Engineer: The target is the bacterial UPF0758 protein VC_1786: MTHFPRHRYLLSQRAYEHRVLEEAAEILEQRYVRGETFARTENTTEYLRCKLAGYEHEIFAVLFLDNQHRLIEFKELFRGTVDAASVYPREVLKEALNVNAAAVIFAHNHPSGDPEPSQADRRITQRLKDALSLVDIRVLDHVVVGKSSVSFAERGWL

The starting design is a 64-residue minibinder: SPRNNTPGGRARRARARKEHDRLAPILISVVLQVVASTDGYEEKMAKKERLKARVAELTAIMAE

This is the structural model for those sequences.
Amino acid sequence: MTHFPRHRYLLSQRAYEHRVLEEAAEILEQRYVRGETFARTENTTEYLRCKLAGYEHEIFAVLFLDNQHRLIEFKELFRGTVDAASVYPREVLKEALNVNAAAVIFAHNHPSGDPEPSQADRRITQRLKDALSLVDIRVLDHVVVGKSSVSFAERGWL
Amino acid sequence: SPRNNTPGGRARRARARKEHDRLAPILISVVLQVVASTDGYEEKMAKKERLKARVAELTAIMAE
């Protein structure tokens, strides 16, 4: 291991950690894309933790699923505090129609580590559910990732 | 079943993609108007249903 300036070493280590998490997510994707169903919250949570754990800011992402709940695409759509000013239903609908999704799972991270959903998280989730239901796309869950994870579906909020 | 990869099949799918991409934003706009509970709810719902049906048909063609 070579010795680098402190800030350069930290950046190199963060880049390495991100690559490891991306490779782990790719392995999980091979199990779930077009071949396996997202049938359990724990499997979905593990995948989402791998995809979102490396970010130091909030990312809002969507799992687009087919009629059998197999993964079509995972897409990070918005960056910044999740609320009505940063999450755009038009963009979610656009991508869902583009990939012919039948269902979605929303996800975002809390860099603080506290996975408890905010009231704003709950309001935007309902707004998205209402819009997607008009085009027959089901919202199966919203998972908030921190040190642990919270599922809206497990809370009975969906 | 194998995709129809003749020039005719590819052209059919391309035309369907182009029309889908034209109609999808219009459908989305109508959906968002309905969610906002603006005037003309029944007319907007009827328009939404027509657009939804047409987009679904085009999606099926794109998958041929």

Analyst: Every structure and every change in binding here comes from computation, not measurement.

Engineer: Round one makes A24P and K48R in the binder. A24, in helix 1, grazes target L97, while K48, in helix 2, rests on target L134 and hydrogen-bonds to its backbone. What happens to binding in this variant?

Analyst: It likely drops sharply, and no reliable complex emerges. Proline may distort the helix, or arginine may fit poorly where lysine sat, but their effects can't be separated.

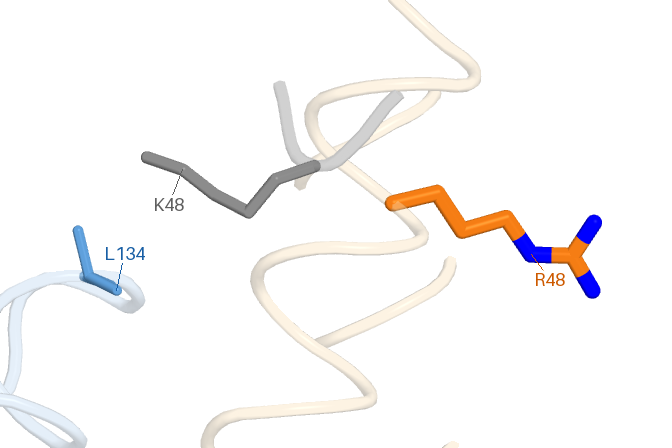
K48R near target L134, overlaid on the earlier pose, with the old side chain gray, the new one orange and the target blue. Throughout, dashed lines are the polar contacts of just the one model drawn; the discussion ignores those that don't recur across predictions.

Engineer: Next come I28D and K48I. Binder I28 nestles among target R90, L93, K94 and L97, and K48 holds target L134. What's the pair likely to do to binding?

Analyst: Likely diminish it greatly, leaving the binder's placement uncertain. Aspartate would bury a charge against leucines, and isoleucine's side chain can't donate a hydrogen bond. Either could be responsible.

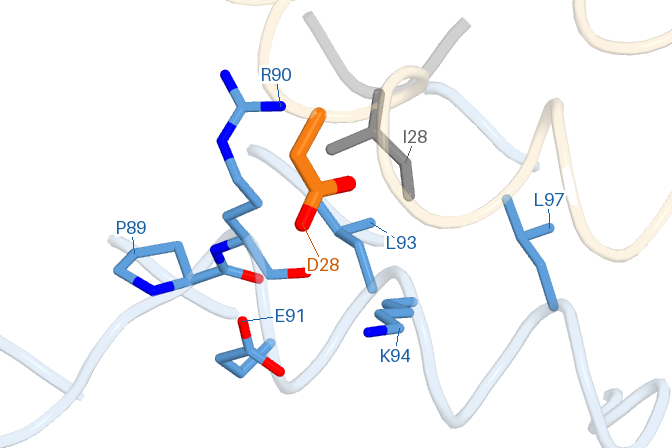
I28D overlaid on the earlier pose, among target R90, L93, K94 and L97.

Engineer: Binder M45, in helix 2, also leans on target L134. Tighter or looser binding after M45Y?

Analyst: Much looser, the prediction says, with no dependable bound structure. This substitution comes alone, which suggests a rigid aromatic ring can't fit where flexible methionine does.

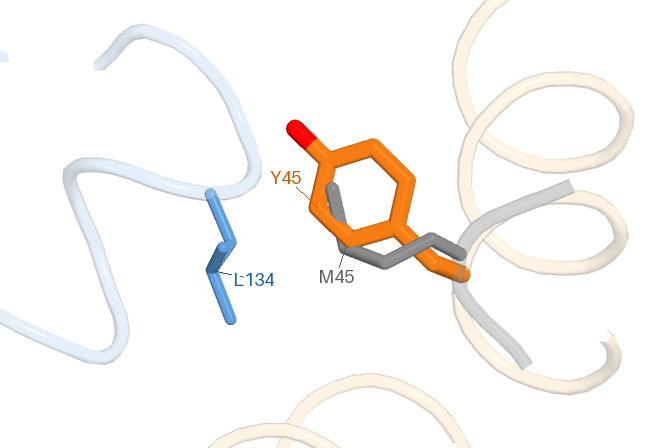
M45Y beside target L134.

Engineer: In binder helix 1, P25 skims target R90 and L27 lies against target V135. Do P25D and L27I weaken the interaction?

Analyst: Yes, they're predicted to weaken it greatly. D25 still skims R90, but I27 hardly reaches V135. Binder R17 also loses its hydrogen bond to target N98, and binder K52 its packing against target V135 and D136. Isoleucine branches closer to the backbone than leucine, which may shift how the binder sits.

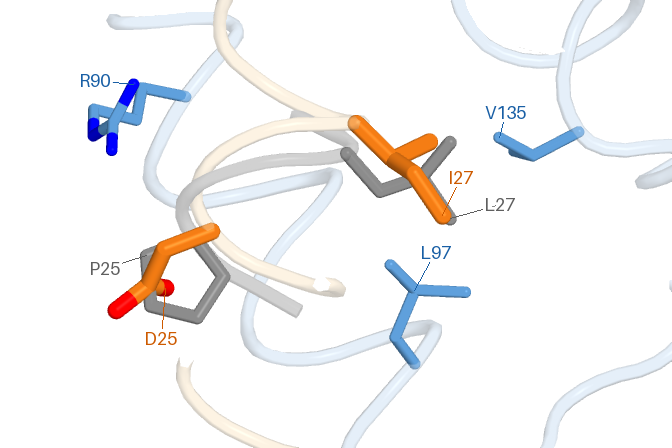
L27I and P25D with target R90, L97 and V135.

Engineer: Round five tries L27M and I28L, changing the binder's contact with target V135 and its contact with target R90, L93, K94 and L97. What happens to binding?

Analyst: It likely goes far down, and the binder finds no convincing position. Both replacements are hydrophobic, so shape probably matters at one or both sites.

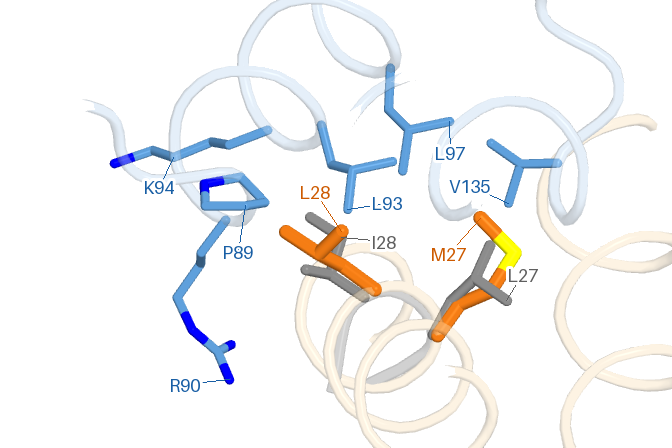
I28L and L27M overlaid on the earlier pose, near target R90, L93, K94, L97 and V135.

Engineer: Binder V34 and K48 meet target L134 from different helices. What are V34I and K48E likely to do?

Analyst: Likely diminish binding severely. There's no trustworthy complex to inspect, but glutamate can't donate lysine's hydrogen bond to the target backbone, and isoleucine's extra carbon could crowd L134.

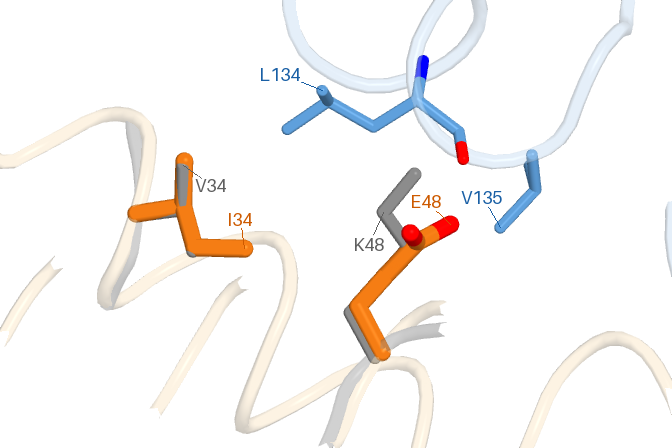
K48E and V34I overlaid on the earlier pose, beside target L134 and V135.

Engineer: Binder L32 sits against target R90 and L93, and K48 against target L134. Tighter or looser after L32F with K48R?

Analyst: Far looser in the prediction, without a clear binding arrangement. Phenylalanine may be too bulky there. K48R has now appeared in two large losses, though each time with another substitution.

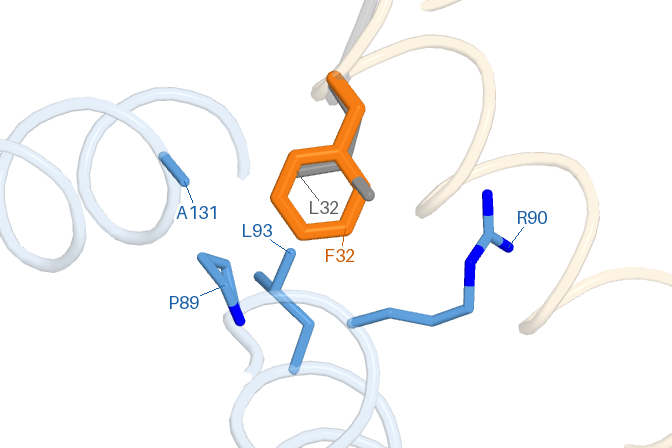
L32F overlaid on the earlier pose, among target P89, R90, L93 and A131.

Engineer: Binder R17 hydrogen-bonds to target N98. Binder K52 lies along target V135 and D136, forming a salt bridge with the latter. Do R17I and K52R weaken the interaction?

Analyst: Yes, a large loss is expected, and the new contacts are uncertain. Isoleucine gives up the side-chain hydrogen bond, while arginine keeps the charge at 52 but may be too broad at its tip.

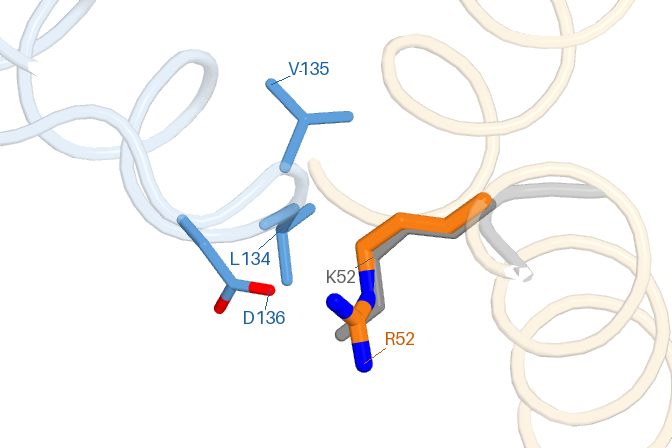
K52R overlaid on the earlier pose, near target L134, V135 and D136.

Engineer: Round nine pairs I28L with K52R, so it alters the isoleucine beside target L93 and L97 and the lysine bridging to target D136. What happens to binding?

Analyst: It likely falls steeply, again with no well-defined complex. Keeping hydrophobicity and charge apparently isn't enough, though neither substitution has been isolated.

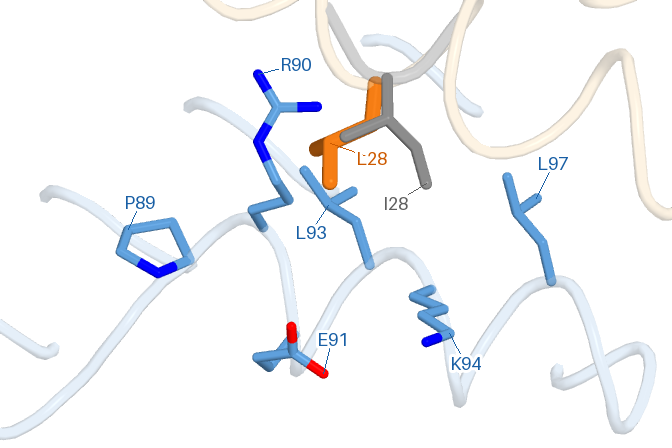
I28L overlaid on the earlier pose, among target R90, L93, K94 and L97.

Engineer: Binder S29, in helix 1, hydrogen-bonds to target R90. What's S29G likely to do to binding?

Analyst: Likely diminish it, so the starting design remains the running best. G29 only brushes R90. Losing the hydroxyl removes the hydrogen bond, and glycine may loosen the helix, costs this design seems unable to absorb.

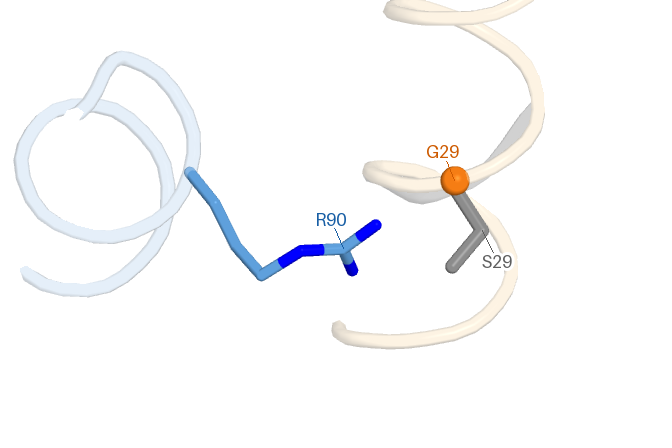
S29G beside target R90.

Engineer: In binder helix 2, K52 contacts target V135 and D136, and T59 rests against target N100. Tighter or looser after K52M and T59R?

Analyst: Tighter, by prediction, and this becomes the running best. M52 gives up the salt bridge but stays against V135 and D136. R59 keeps the N100 contact and adds hydrogen bonds to N100 and the backbone of target L97. Arginine's reach may supply the gain, but methionine could contribute too.

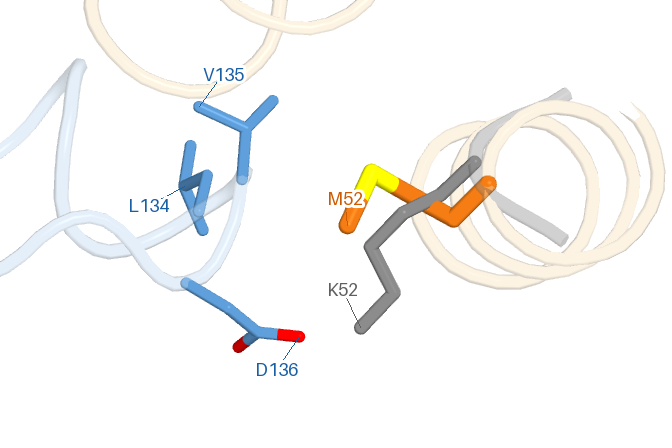
K52M with target L134, V135 and D136.

Engineer: On that design, P25D comes alone, replacing the binder proline that lightly touches target R90. Does it weaken the interaction?

Analyst: No, the modelled interaction tightens, and D25 joins the running best. It grazes target R90 and K94, while binder A24 now settles against target L97. A negative charge may suit those basic neighbours, and removing proline may relax the helix. That points to L27I as the problem in round four, although the background differed.

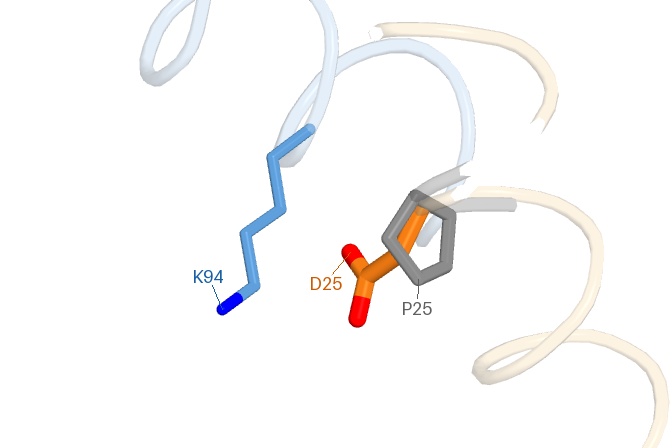
P25D near target K94.

Engineer: Next are I28M and M45E. Binder I28 sits among target R90, L93, K94 and L97, and M45 meets target L134. What happens to binding?

Analyst: It likely drops a long way, with no credible bound arrangement. Glutamate would put a charge against a leucine, and methionine may not reproduce isoleucine's compact fit.

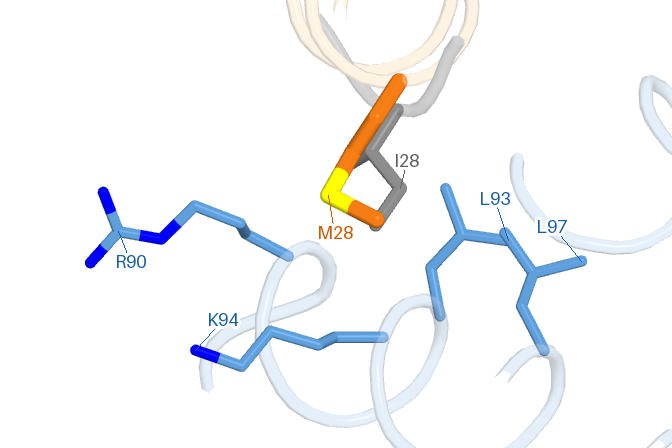
I28M among target R90, L93, K94 and L97.

Engineer: Binder V35, in helix 1, touches target D130 and A131. What's V35M likely to do to binding?

Analyst: Likely next to nothing, so valine stays. M35 keeps both contacts and reaches target R127, but binder L32 comes away from target L93. The gain and loss may cancel.

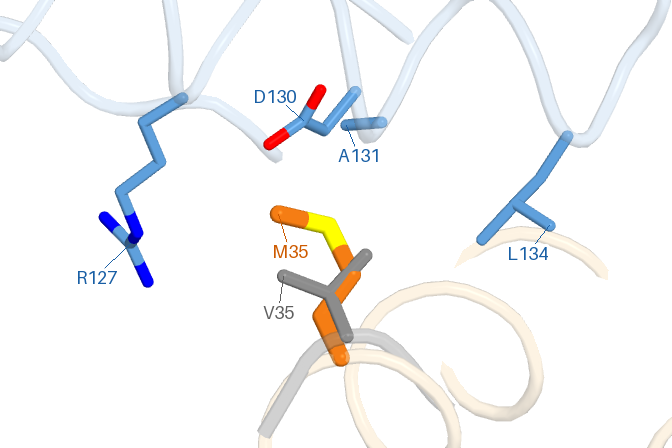
V35M with target R127, D130, A131 and L134.

Engineer: Binder S29 hydrogen-bonds to target R90, and R59 to target N100 and the L97 backbone. Tighter or looser after S29L and R59Q?

Analyst: Looser, as computed. L29 makes no lasting contact with the target. Q59 still bonds to the L97 backbone and rests on N100, but loses the hydrogen bond to N100. The lost polar contacts probably outweigh a new hydrogen bond from binder H20 to that same backbone.

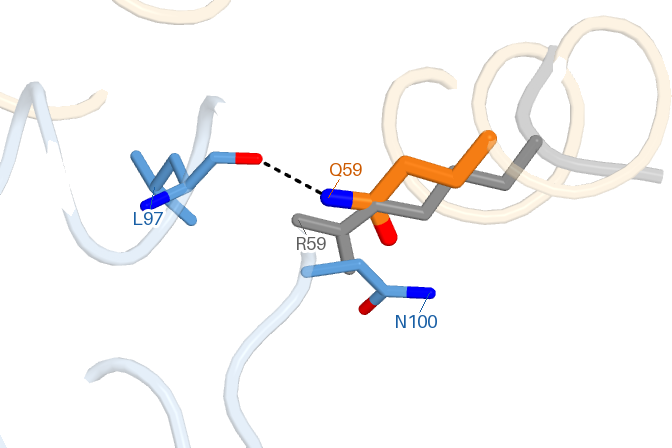
R59Q beside target L97 and N100.

Engineer: Binder L27 leans on target V135, and K48 on target L134, with its backbone hydrogen bond. Do L27I and K48Y weaken the interaction?

Analyst: Yes, the predicted loss is large, and the binder can't be placed reliably. L27I is already suspect, and tyrosine's ring is unlikely to mimic lysine's slender chain and charged tip.

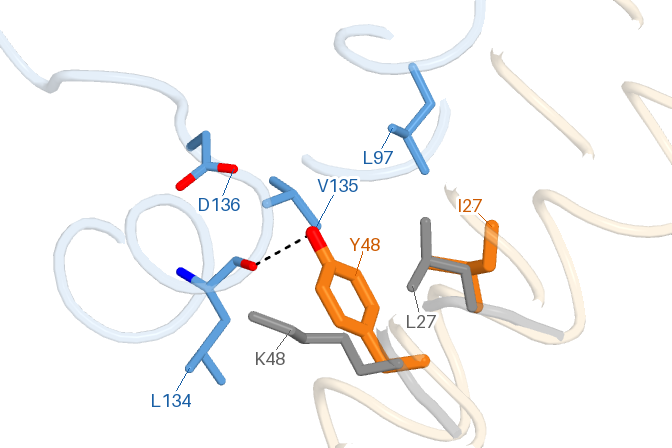
K48Y and L27I with target L97, L134, V135 and D136.

Engineer: S29G returns on the current running best, where the binder's serine still hydrogen-bonds to target R90. What happens to binding?

Analyst: It likely stays about level, and serine is retained. G29 only brushes R90, as in round ten, so that contact doesn't explain the different outcome. Perhaps the substitutions adopted since make the hydrogen bond less important.

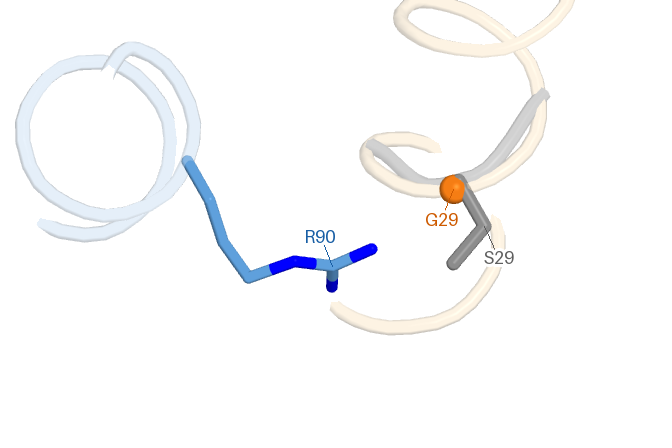
S29G next to target R90.

Engineer: Which design is best overall?

Analyst: The one carrying P25D, K52M and T59R, which has a well-defined modelled interface and is predicted to bind far better than the start: SPRNNTPGGRARRARARKEHDRLADILISVVLQVVASTDGYEEKMAKKERLMARVAELRAIMAE

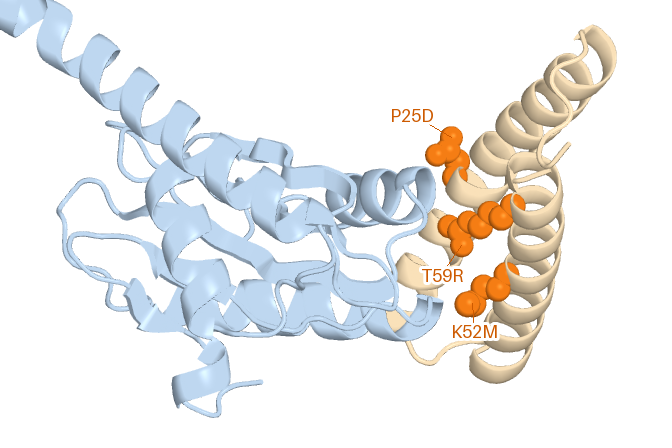
The whole final complex, with the target pale blue, the binder pale orange and the P25D, K52M and T59R side chains as orange spheres.

Engineer: So what does this target want from a binder?

Analyst: The predictions favor closely fitted aliphatic side chains on two helical patches. Binder I28 and L32, helped by A24, cover the target's R90, L93, K94 and L97. Binder L27, V31, V34, V35 and M45 cover the target's D130, A131, L134 and V135, with binder K48 hydrogen-bonding to the L134 backbone.

Around that core, they favor aspartate at binder position 25, near target R90 and K94. They also favor, as a pair, methionine at 52 against target V135 and D136 and arginine at 59 reaching target L97 and N100. Binder R17 and S29 add hydrogen bonds to target N98 and R90, though the serine seems dispensable in the improved design, and position 35 tolerates methionine.

They argue against tyrosine at binder position 45, and for caution with charge, rings or even altered branching in the core. Every variant that changes binder L27, I28 or K48 is predicted to bind far worse, although each carries two substitutions, so the blame can't be assigned to one position with certainty.